# Side-chain edits in a minibinder against a GIY-YIG domain protein

Target, a GIY-YIG catalytic domain-containing protein from Bacillaceae: MNVNFNLLKFSHDMEFPRTAGVYILENKKNDKVYIGSTRNVRARIASHRSLLLSGRHYSKELQQAFDSNHLSVAVIAVLPHASSQLLRESERLLIQASPYLFPAGILNKRLINYSK

Starting binder, 93 residues: DEAKKELAKKLMEKVEKLEKDFIEFMKKKGKTDENFKKIAKIMRDAARDFLKELPEASKSDRINAVQVFIGALVYSKARVTGDYSAVPYVVIN

A model of the two together, with the target as the first chain:
């Protein structure tokens, strides 16, 4: 049985690594995902958490998923010493494969548009 | 050079094995439709193209590229099974 301590698990129960990596934010209500890459997973997820806790996340859909306890986070690849080029190409690969990996859809168009 | 070609060959062998394992697993779960075969093929072809497009990538980045591919398949499998034990870090609602 997967026991969700939604706010506690997302906020304080997991020590994410300080390495580069690829992570997923998933809206469990509709199975849509945001695909992210970063040189520092811990810092990037902490930034998401801070915005979500304050109600100020730039993605309305991710904010709504968080507020309703349907937001999950996963680090799917820990990539020590990954170059910026590798991270960009990894994100491109996953977005290109996303119709098949994530058939319910991805949120990256909205997040990319707002986060730039 | 020949060392980079040999590394790329070993990485592609690993990718092909994971493709087979992924397809076999999805068959056992009744998800044998052409969608899952397409997923495996697209990921394999993308991994091959990725390794070709980074011929000067470090050994670490070539390994990292394969780890991205592995991570994506592992996570896709976990979403179907509900078993996230092979996902490095996860917080599920």
């Amino acid at each position: 049985m997967n026991v969700n301590f939604n706010l506690l698990k997302f906020s304080h129960d997991m020590e994410f690594p300080r390495t580069a990596g690829v992570y997923i934010l998933e809206n469990k209500k509709n199975d849509k995902v945001y695909i992210g890459s970063t040189r520092n997973v811990r810092a990037r997820i902490a930034s998401h958490r801070s915005l979500l806790l304050s109600g100020r996340h730039y993605s309305k859909e991710l904010q709504q998923a968080f507020d309703s306890n349907h937001l999950s986070v996963a680090v799917i690849a820990v990539l020590p010493h990954a170059s910026s080029q590798l991270l960009r190409e990894s994100e491109r690969l996953l977005i290109q494969a996303s119709p098949y990996l994530f058939p319910a859809g991805i949120l990256n168009k909205r997040l990319i548009n707002y986060s730039k | 050079d020949e060392a980079k070609k040999e590394l790329a060959k070993k990485l592609m062998e690993k990718v092909e094995k994971l493709e087979k394992d992924f397809i076999e697993f999805m068959k056992k779960k009744g998800k044998t439709d052409e969608n899952f075969k397409k997923i495996a093929k697209i990921m394999r072809d993308a991994a091959r193209d990725f390794l070709k497009e980074l011929p000067e990538a470090s050994k670490s980045d070539r390994i990292n590229a394969v780890q991205v591919f592995i991570g994506a398949l592992v996570y896709s499998k976990a979403r179907v099974t509900g078993d996230y034990s092979a996902v490095p870090y996860v917080v599920i609602n």

Binder helices 2 and 3 lie against a largely nonpolar target helix bearing Leu86, Leu93, Tyr100 and Leu101. Helix 3 also meets the preceding target loop, Leu79 to Ser83. Near the binder's C-terminus, a short strand pairs with the target strand containing Val73 and Val75.

All structures and binding changes described here are computed, not measured in the laboratory. Each round edits the best design so far, called the parent.

## The start of helix 3 and the paired strand

Round 1 makes D61P, and the complex is predicted to form less readily. Binder Asp61, early in helix 3, hydrogen-bonds to the backbone and side chain of target Ser83 and rests against Leu86. Proline keeps only the leucine contact. The binder also shifts, and helix 2 loses contacts with target Ala97 and Tyr100. The missing hydrogen bonds are a plausible cause, since proline's side chain cannot accept them.

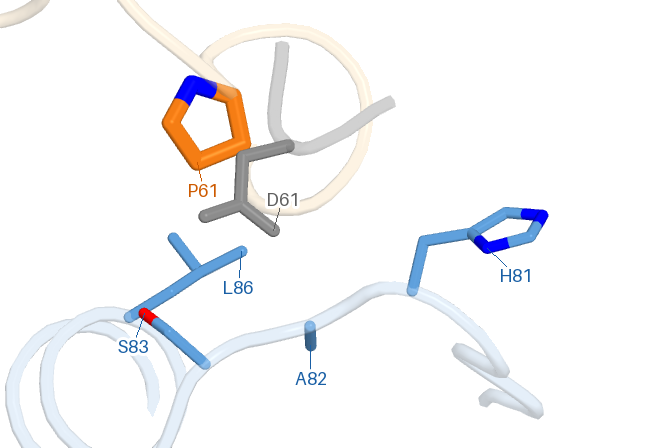
D61P, with the old side chain in gray, the new one in orange, and target His81, Ala82, Ser83 and Leu86 in blue. Each close-up shows one of several predicted models, with close polar atoms joined by dashes; the text goes by what most predictions agree on, which may be fewer bonds.

In round 2, the V91W variant is predicted to bind about as well as the parent. Binder Val91, in the strand, touches target Lys9, Phe10, Met14 and Val73, whereas tryptophan lies against Phe10 and Ser72. The backbone hydrogen bond to target Val73 persists, which may explain why the extra bulk is tolerated. The edit is not kept.

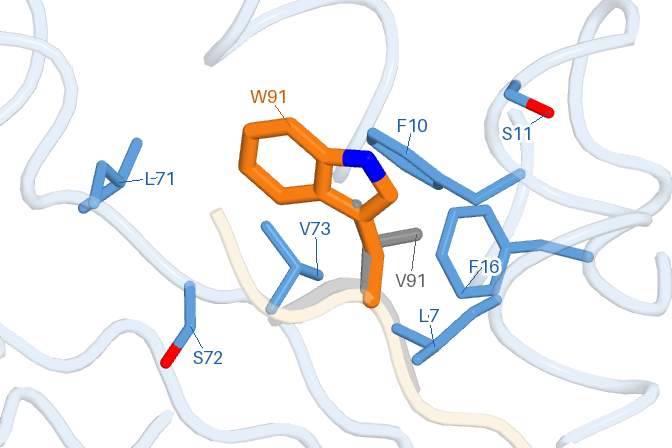
V91W beside target Phe10, Phe16, Ser72 and Val73.

Round 3, Y89V, seems binding-neutral in the prediction. Binder Tyr89 spreads over target Met14, Phe16, Pro17, Val75 and Val78. Valine reaches only Phe16 and Val75, but it suits a strand and preserves the backbone bond to Val75. The ring's wider coverage thus appears dispensable, though the parent stays unchanged.

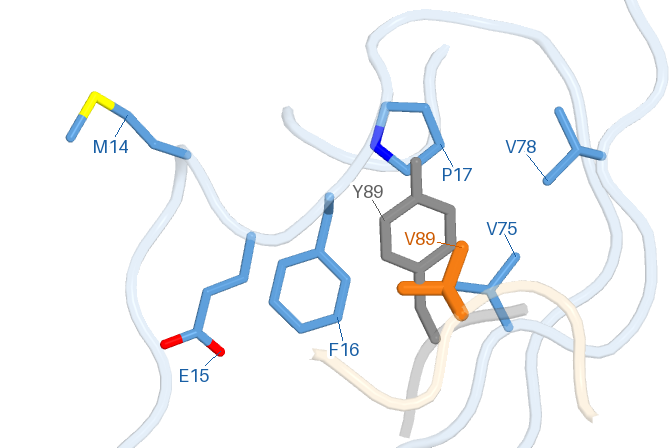
Y89V beside target Met14, Phe16, Pro17, Val75 and Val78.

## Around the turn between helices 2 and 3

Round 4 combines F50S and L54R, and the computed effect on binding is neutral. In the parent, Phe50 of helix 2 meets target Leu86 and Glu89, and Leu54 in the following loop meets target Gln85. Neither polar replacement holds a lasting contact. Other contacts rearrange, with binder Phe69 reaching target Leu93, and may offset the loss. Neither edit is retained.

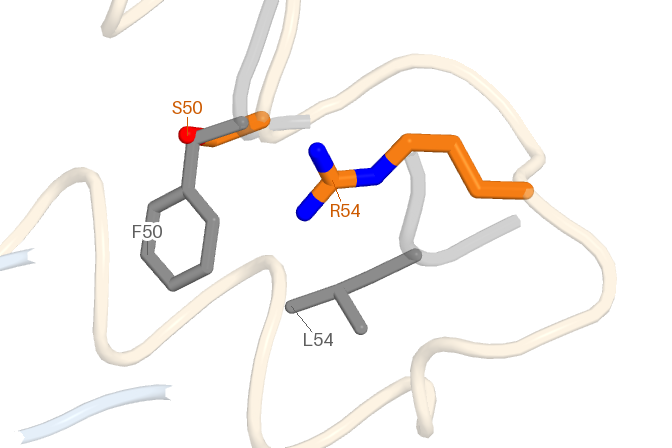
F50S and L54R, with the old binder superposed on the new pose and no target residue near enough to draw.

With K38E and N64Q in round 5, the complex is expected to form about as readily as before. Binder residue 38 leans on target Tyr100 with either charge, suggesting that charge matters little to this contact. In helix 3, Asn64 hydrogen-bonds to the backbone of target Pro80. The longer glutamine bonds to that of His81 instead, staying against Leu79 but leaving Leu86. This looks like an even exchange, and the parent stands.

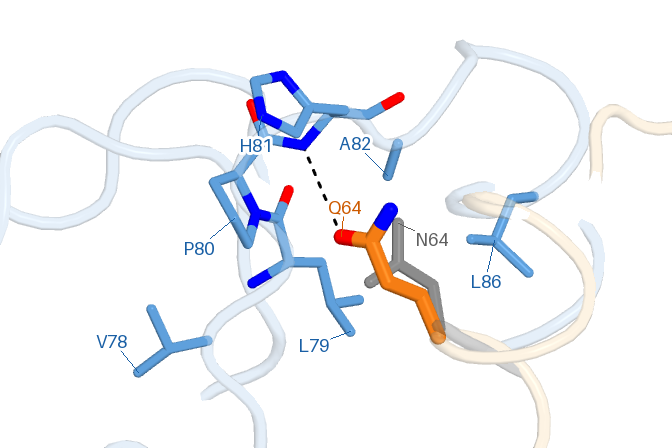
N64Q beside target Leu79, Pro80, His81 and Leu86.

Round 6 pairs L54N with I92Q, and the variant is predicted to bind more strongly than the parent. Where binder Leu54 simply touches target Gln85, asparagine forms a hydrogen bond, matching amide with amide. Binder residue 92, in the strand, only grazes target Lys28 and Ser72 before and after, although the neighboring Val91 backbone gains a hydrogen bond to Ser72. Binder Asn35 also reaches target Tyr100. The added polar contacts may explain the gain, but neither edit is tested alone. Both are carried forward.

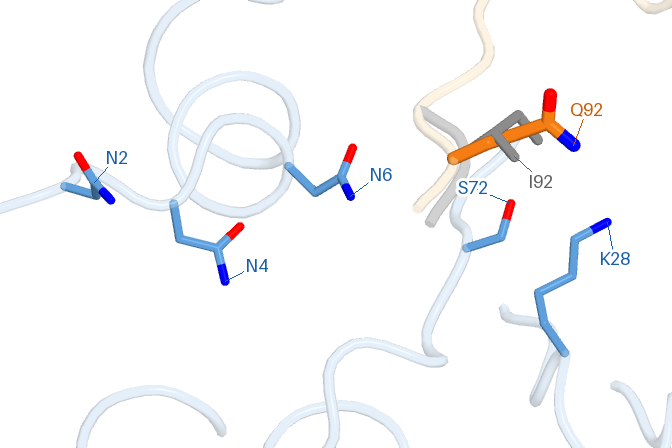
I92Q beside target Asn4, Asn6, Lys28 and Ser72.

## Helix 3 along the target loop, and the C-terminal segment

Round 7, D61T with Q67V, appears to hurt predicted binding severely. Binder Thr61, shorter than aspartate and uncharged, loses the bonds to target Ser83 and scarcely reaches Leu86. Further along helix 3, Val67 keeps glutamine's contact with target Leu79 and adds Ala77. The loss at Ser83 echoes round 1, but either edit could contribute.

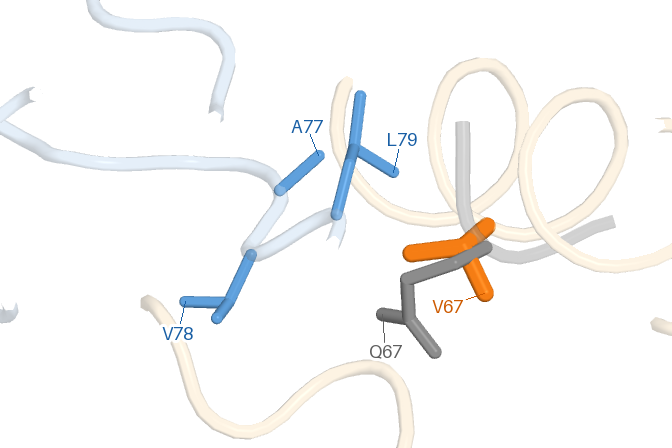
Q67V beside target Ala77, Val78 and Leu79.

Round 8 makes F50Y and D61Y, and the computed effect is a large reduction in binding. Binder Tyr50 gives up phenylalanine's contact with target Leu86, while Tyr61 touches that leucine but makes no bond to Ser83. Hydrogen bonds from binder Asn54 to target Gln85 and from binder Asn64 to target Pro80 also disappear. The added bulk may disturb this whole polar patch.

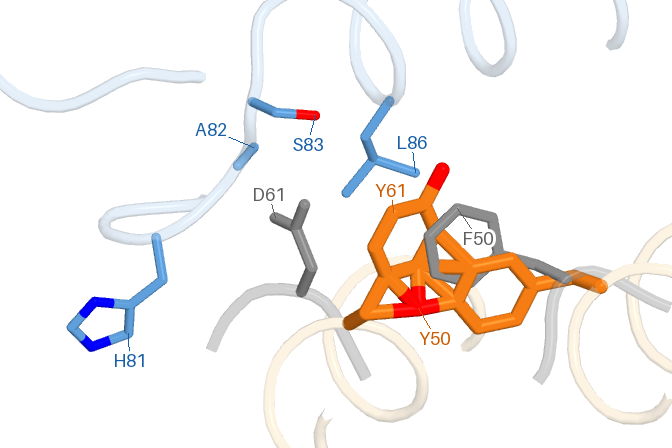
D61Y and F50Y with target His81, Ala82, Ser83 and Leu86.

With Q67Y and Y89L in round 9, the complex is predicted to form far less readily. Binder Gln67 sits against target Leu79, whereas tyrosine only brushes Ala77 and Leu79. Binder Leu89 retains target Phe16, Val75 and the backbone pairing, as valine does in round 3. That resemblance casts suspicion on Q67Y without isolating it. Elsewhere, binder Val91 loses its bond to target Ser72, and binder Glu53 approaches the like-charged target Glu89.

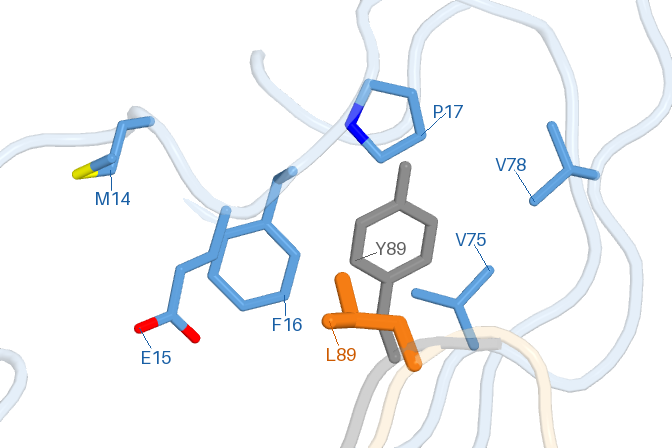
Y89L beside target Met14, Phe16, Pro17, Val75 and Val78.

In round 10, the N93E variant is expected to bind more weakly than the parent. The binder's terminal Asn93 hydrogen-bonds to target Asn6 and the Asn69 backbone, and touches His70. Glutamate merely rests against Asn69. An amide can donate hydrogen bonds and a carboxylate cannot, which probably accounts for the difference. The round 6 design remains the parent.

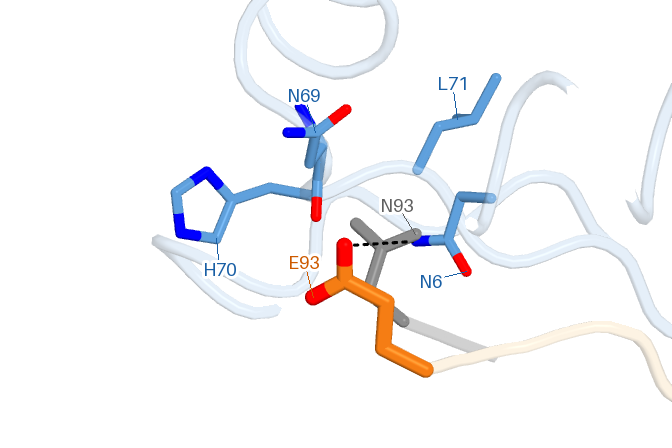
N93E beside target Asn6, Asn69, His70 and Leu71.

## The face of the target helix

Round 11, A72T, seems to help binding in the prediction. Binder residue 72, in helix 3, touches target Leu101 as either alanine or threonine. The slightly larger side chain may fill the space more snugly, but it gains no new partner, so the contacts do not explain the result. Thr72 joins the parent.

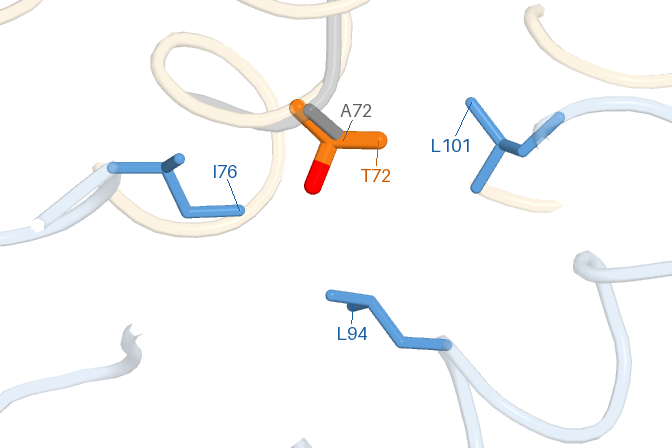
A72T beside target Ile76, Leu94 and Leu101.

Round 12 combines A46E and A65F, and the modelled effect is a large reduction in binding. In helix 2, Glu46 keeps alanine's contact with target Leu93 and adds a salt bridge to Arg92. In helix 3, Ala65 hardly reaches target Leu86, whereas phenylalanine presses against Leu86 and Glu89. These added contacts do not account for the decline. Crowding by the ring, or a charge beside nonpolar surface, could be responsible.

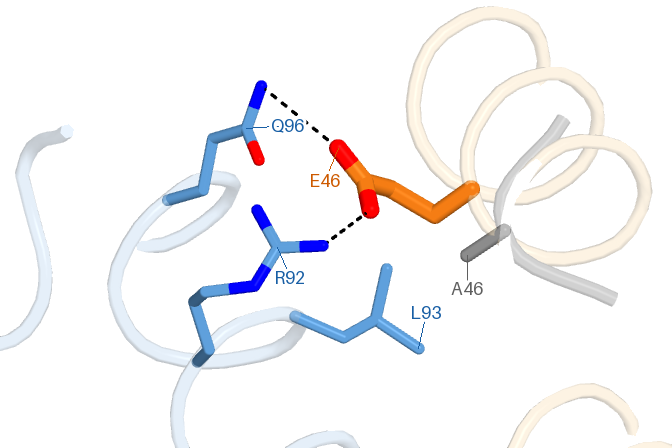
A46E beside target Arg92, Leu93 and Gln96.

With T72Y in round 13, the complex is predicted to form less readily. The binder side chain leaves target Leu101, extends to Val22, Ile76, Leu93 and Leu94, and hydrogen-bonds to the Ser90 backbone. Since threonine outperforms both alanine and tyrosine, the position seems to favor modest bulk over a ring that touches more of the target.

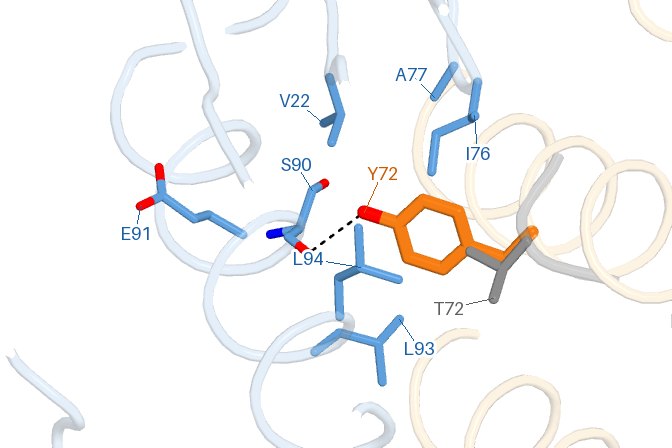
T72Y among target Val22, Ile76, Ser90, Leu93 and Leu94.

In round 14, the I39P variant is predicted to be a weaker binder than the parent. Binder residue 39 contacts target Tyr100 and Leu101 in both designs, so lost partners are not the explanation. Proline lacks a backbone amide hydrogen and may strain helix 2.

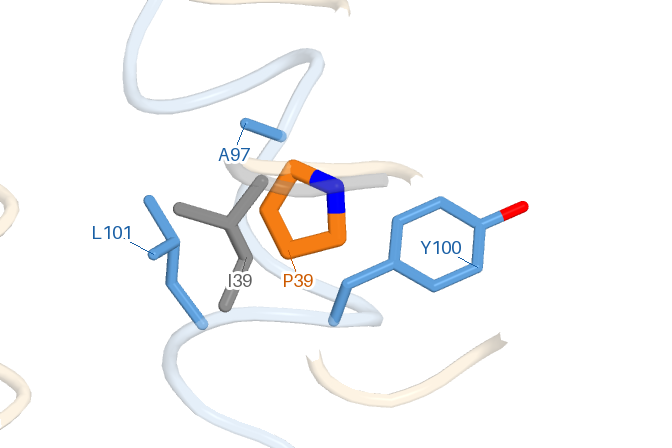
I39P beside target Ala97, Tyr100 and Leu101.

Round 15, V68M, appears to hurt modelled binding. Binder Val68, in helix 3, sits against target Leu79 and Ser90. Methionine keeps both and extends to Val22 and Leu94. The wider reach brings no benefit, perhaps because a long, flexible chain fits here less comfortably than compact valine.

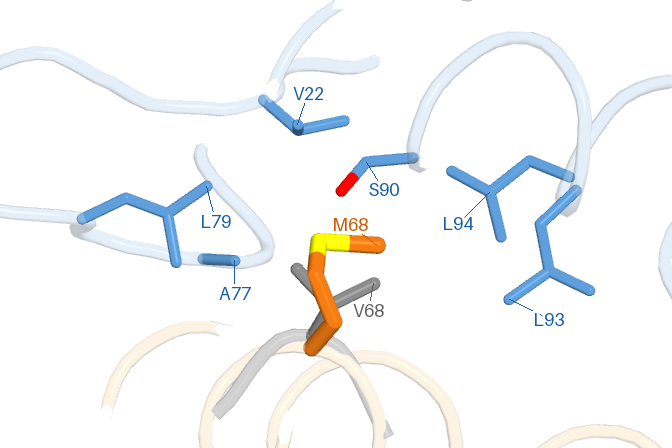
V68M among target Val22, Leu79, Ser90 and Leu94.

Round 16 makes I39A and N64L, and the computed effect on binding is neutral. Binder Ala39 no longer holds target Tyr100 and Leu101. Binder Leu64 loses asparagine's contacts with target Leu79 and Leu86 and its bond to the Pro80 backbone. The binder adopts a different pose, so the result says little about the value of those contacts in the parent's arrangement. The edits are not kept.

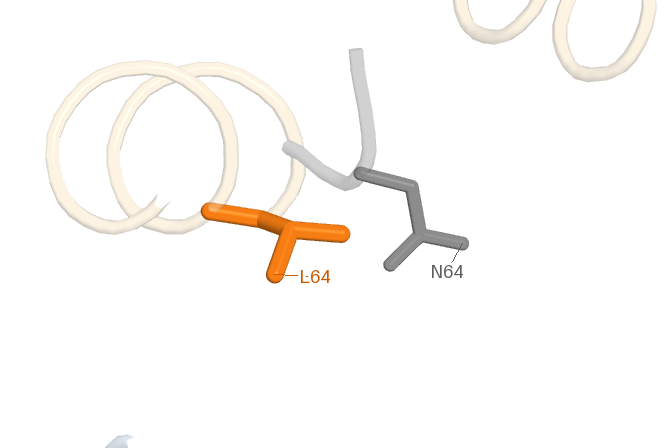
N64L, with the old binder superposed on the new pose and no target residue near enough to draw.

## The interface as a whole

The best design is that of round 11. It carries L54N, A72T and I92Q and is predicted to bind far better than the starting binder, with a confidently modelled interface.

Final binder: DEAKKELAKKLMEKVEKLEKDFIEFMKKKGKTDENFKKIAKIMRDAARDFLKENPEASKSDRINAVQVFIGTLVYSKARVTGDYSAVPYVVQN

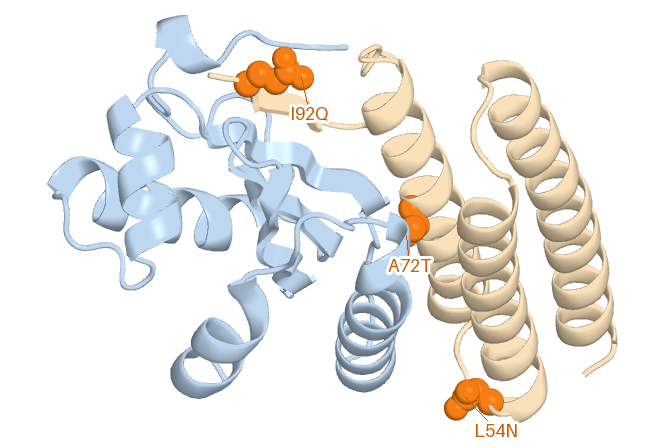
The final complex, with the target in pale blue, the binder in pale orange, and the side chains changed by L54N, A72T and I92Q as orange spheres.

The predictions favor specific hydrogen-bonding groups at the edges of the site. These are binder Asp61 at target Ser83, binder Asn93 at target Asn69, and the jointly introduced Asn54 and Gln92, of which Asn54 bonds to target Gln85. Every variant lacking Asp61 fares worse. So does every variant lacking Gln67, although that residue is never edited alone.

Against the target helix, the predictions favor compact side chains at binder Val68 and Thr72, and an intact helix 2 along target Leu93, Ala97 and Tyr100. Binder Tyr75 and Arg79 engage target Glu26 and Phe102 but remain untested. In the binder strand, positions 89 and 91 accept some nonpolar replacements while keeping their backbone pairing with target Val75 and Val73.

The predictions disfavor proline at binder positions 39 and 61, glutamate at 93, long or bulky side chains at 68 and 72, and the combination of Glu46 with Phe65. On this target, touching more residues does not by itself improve predicted binding.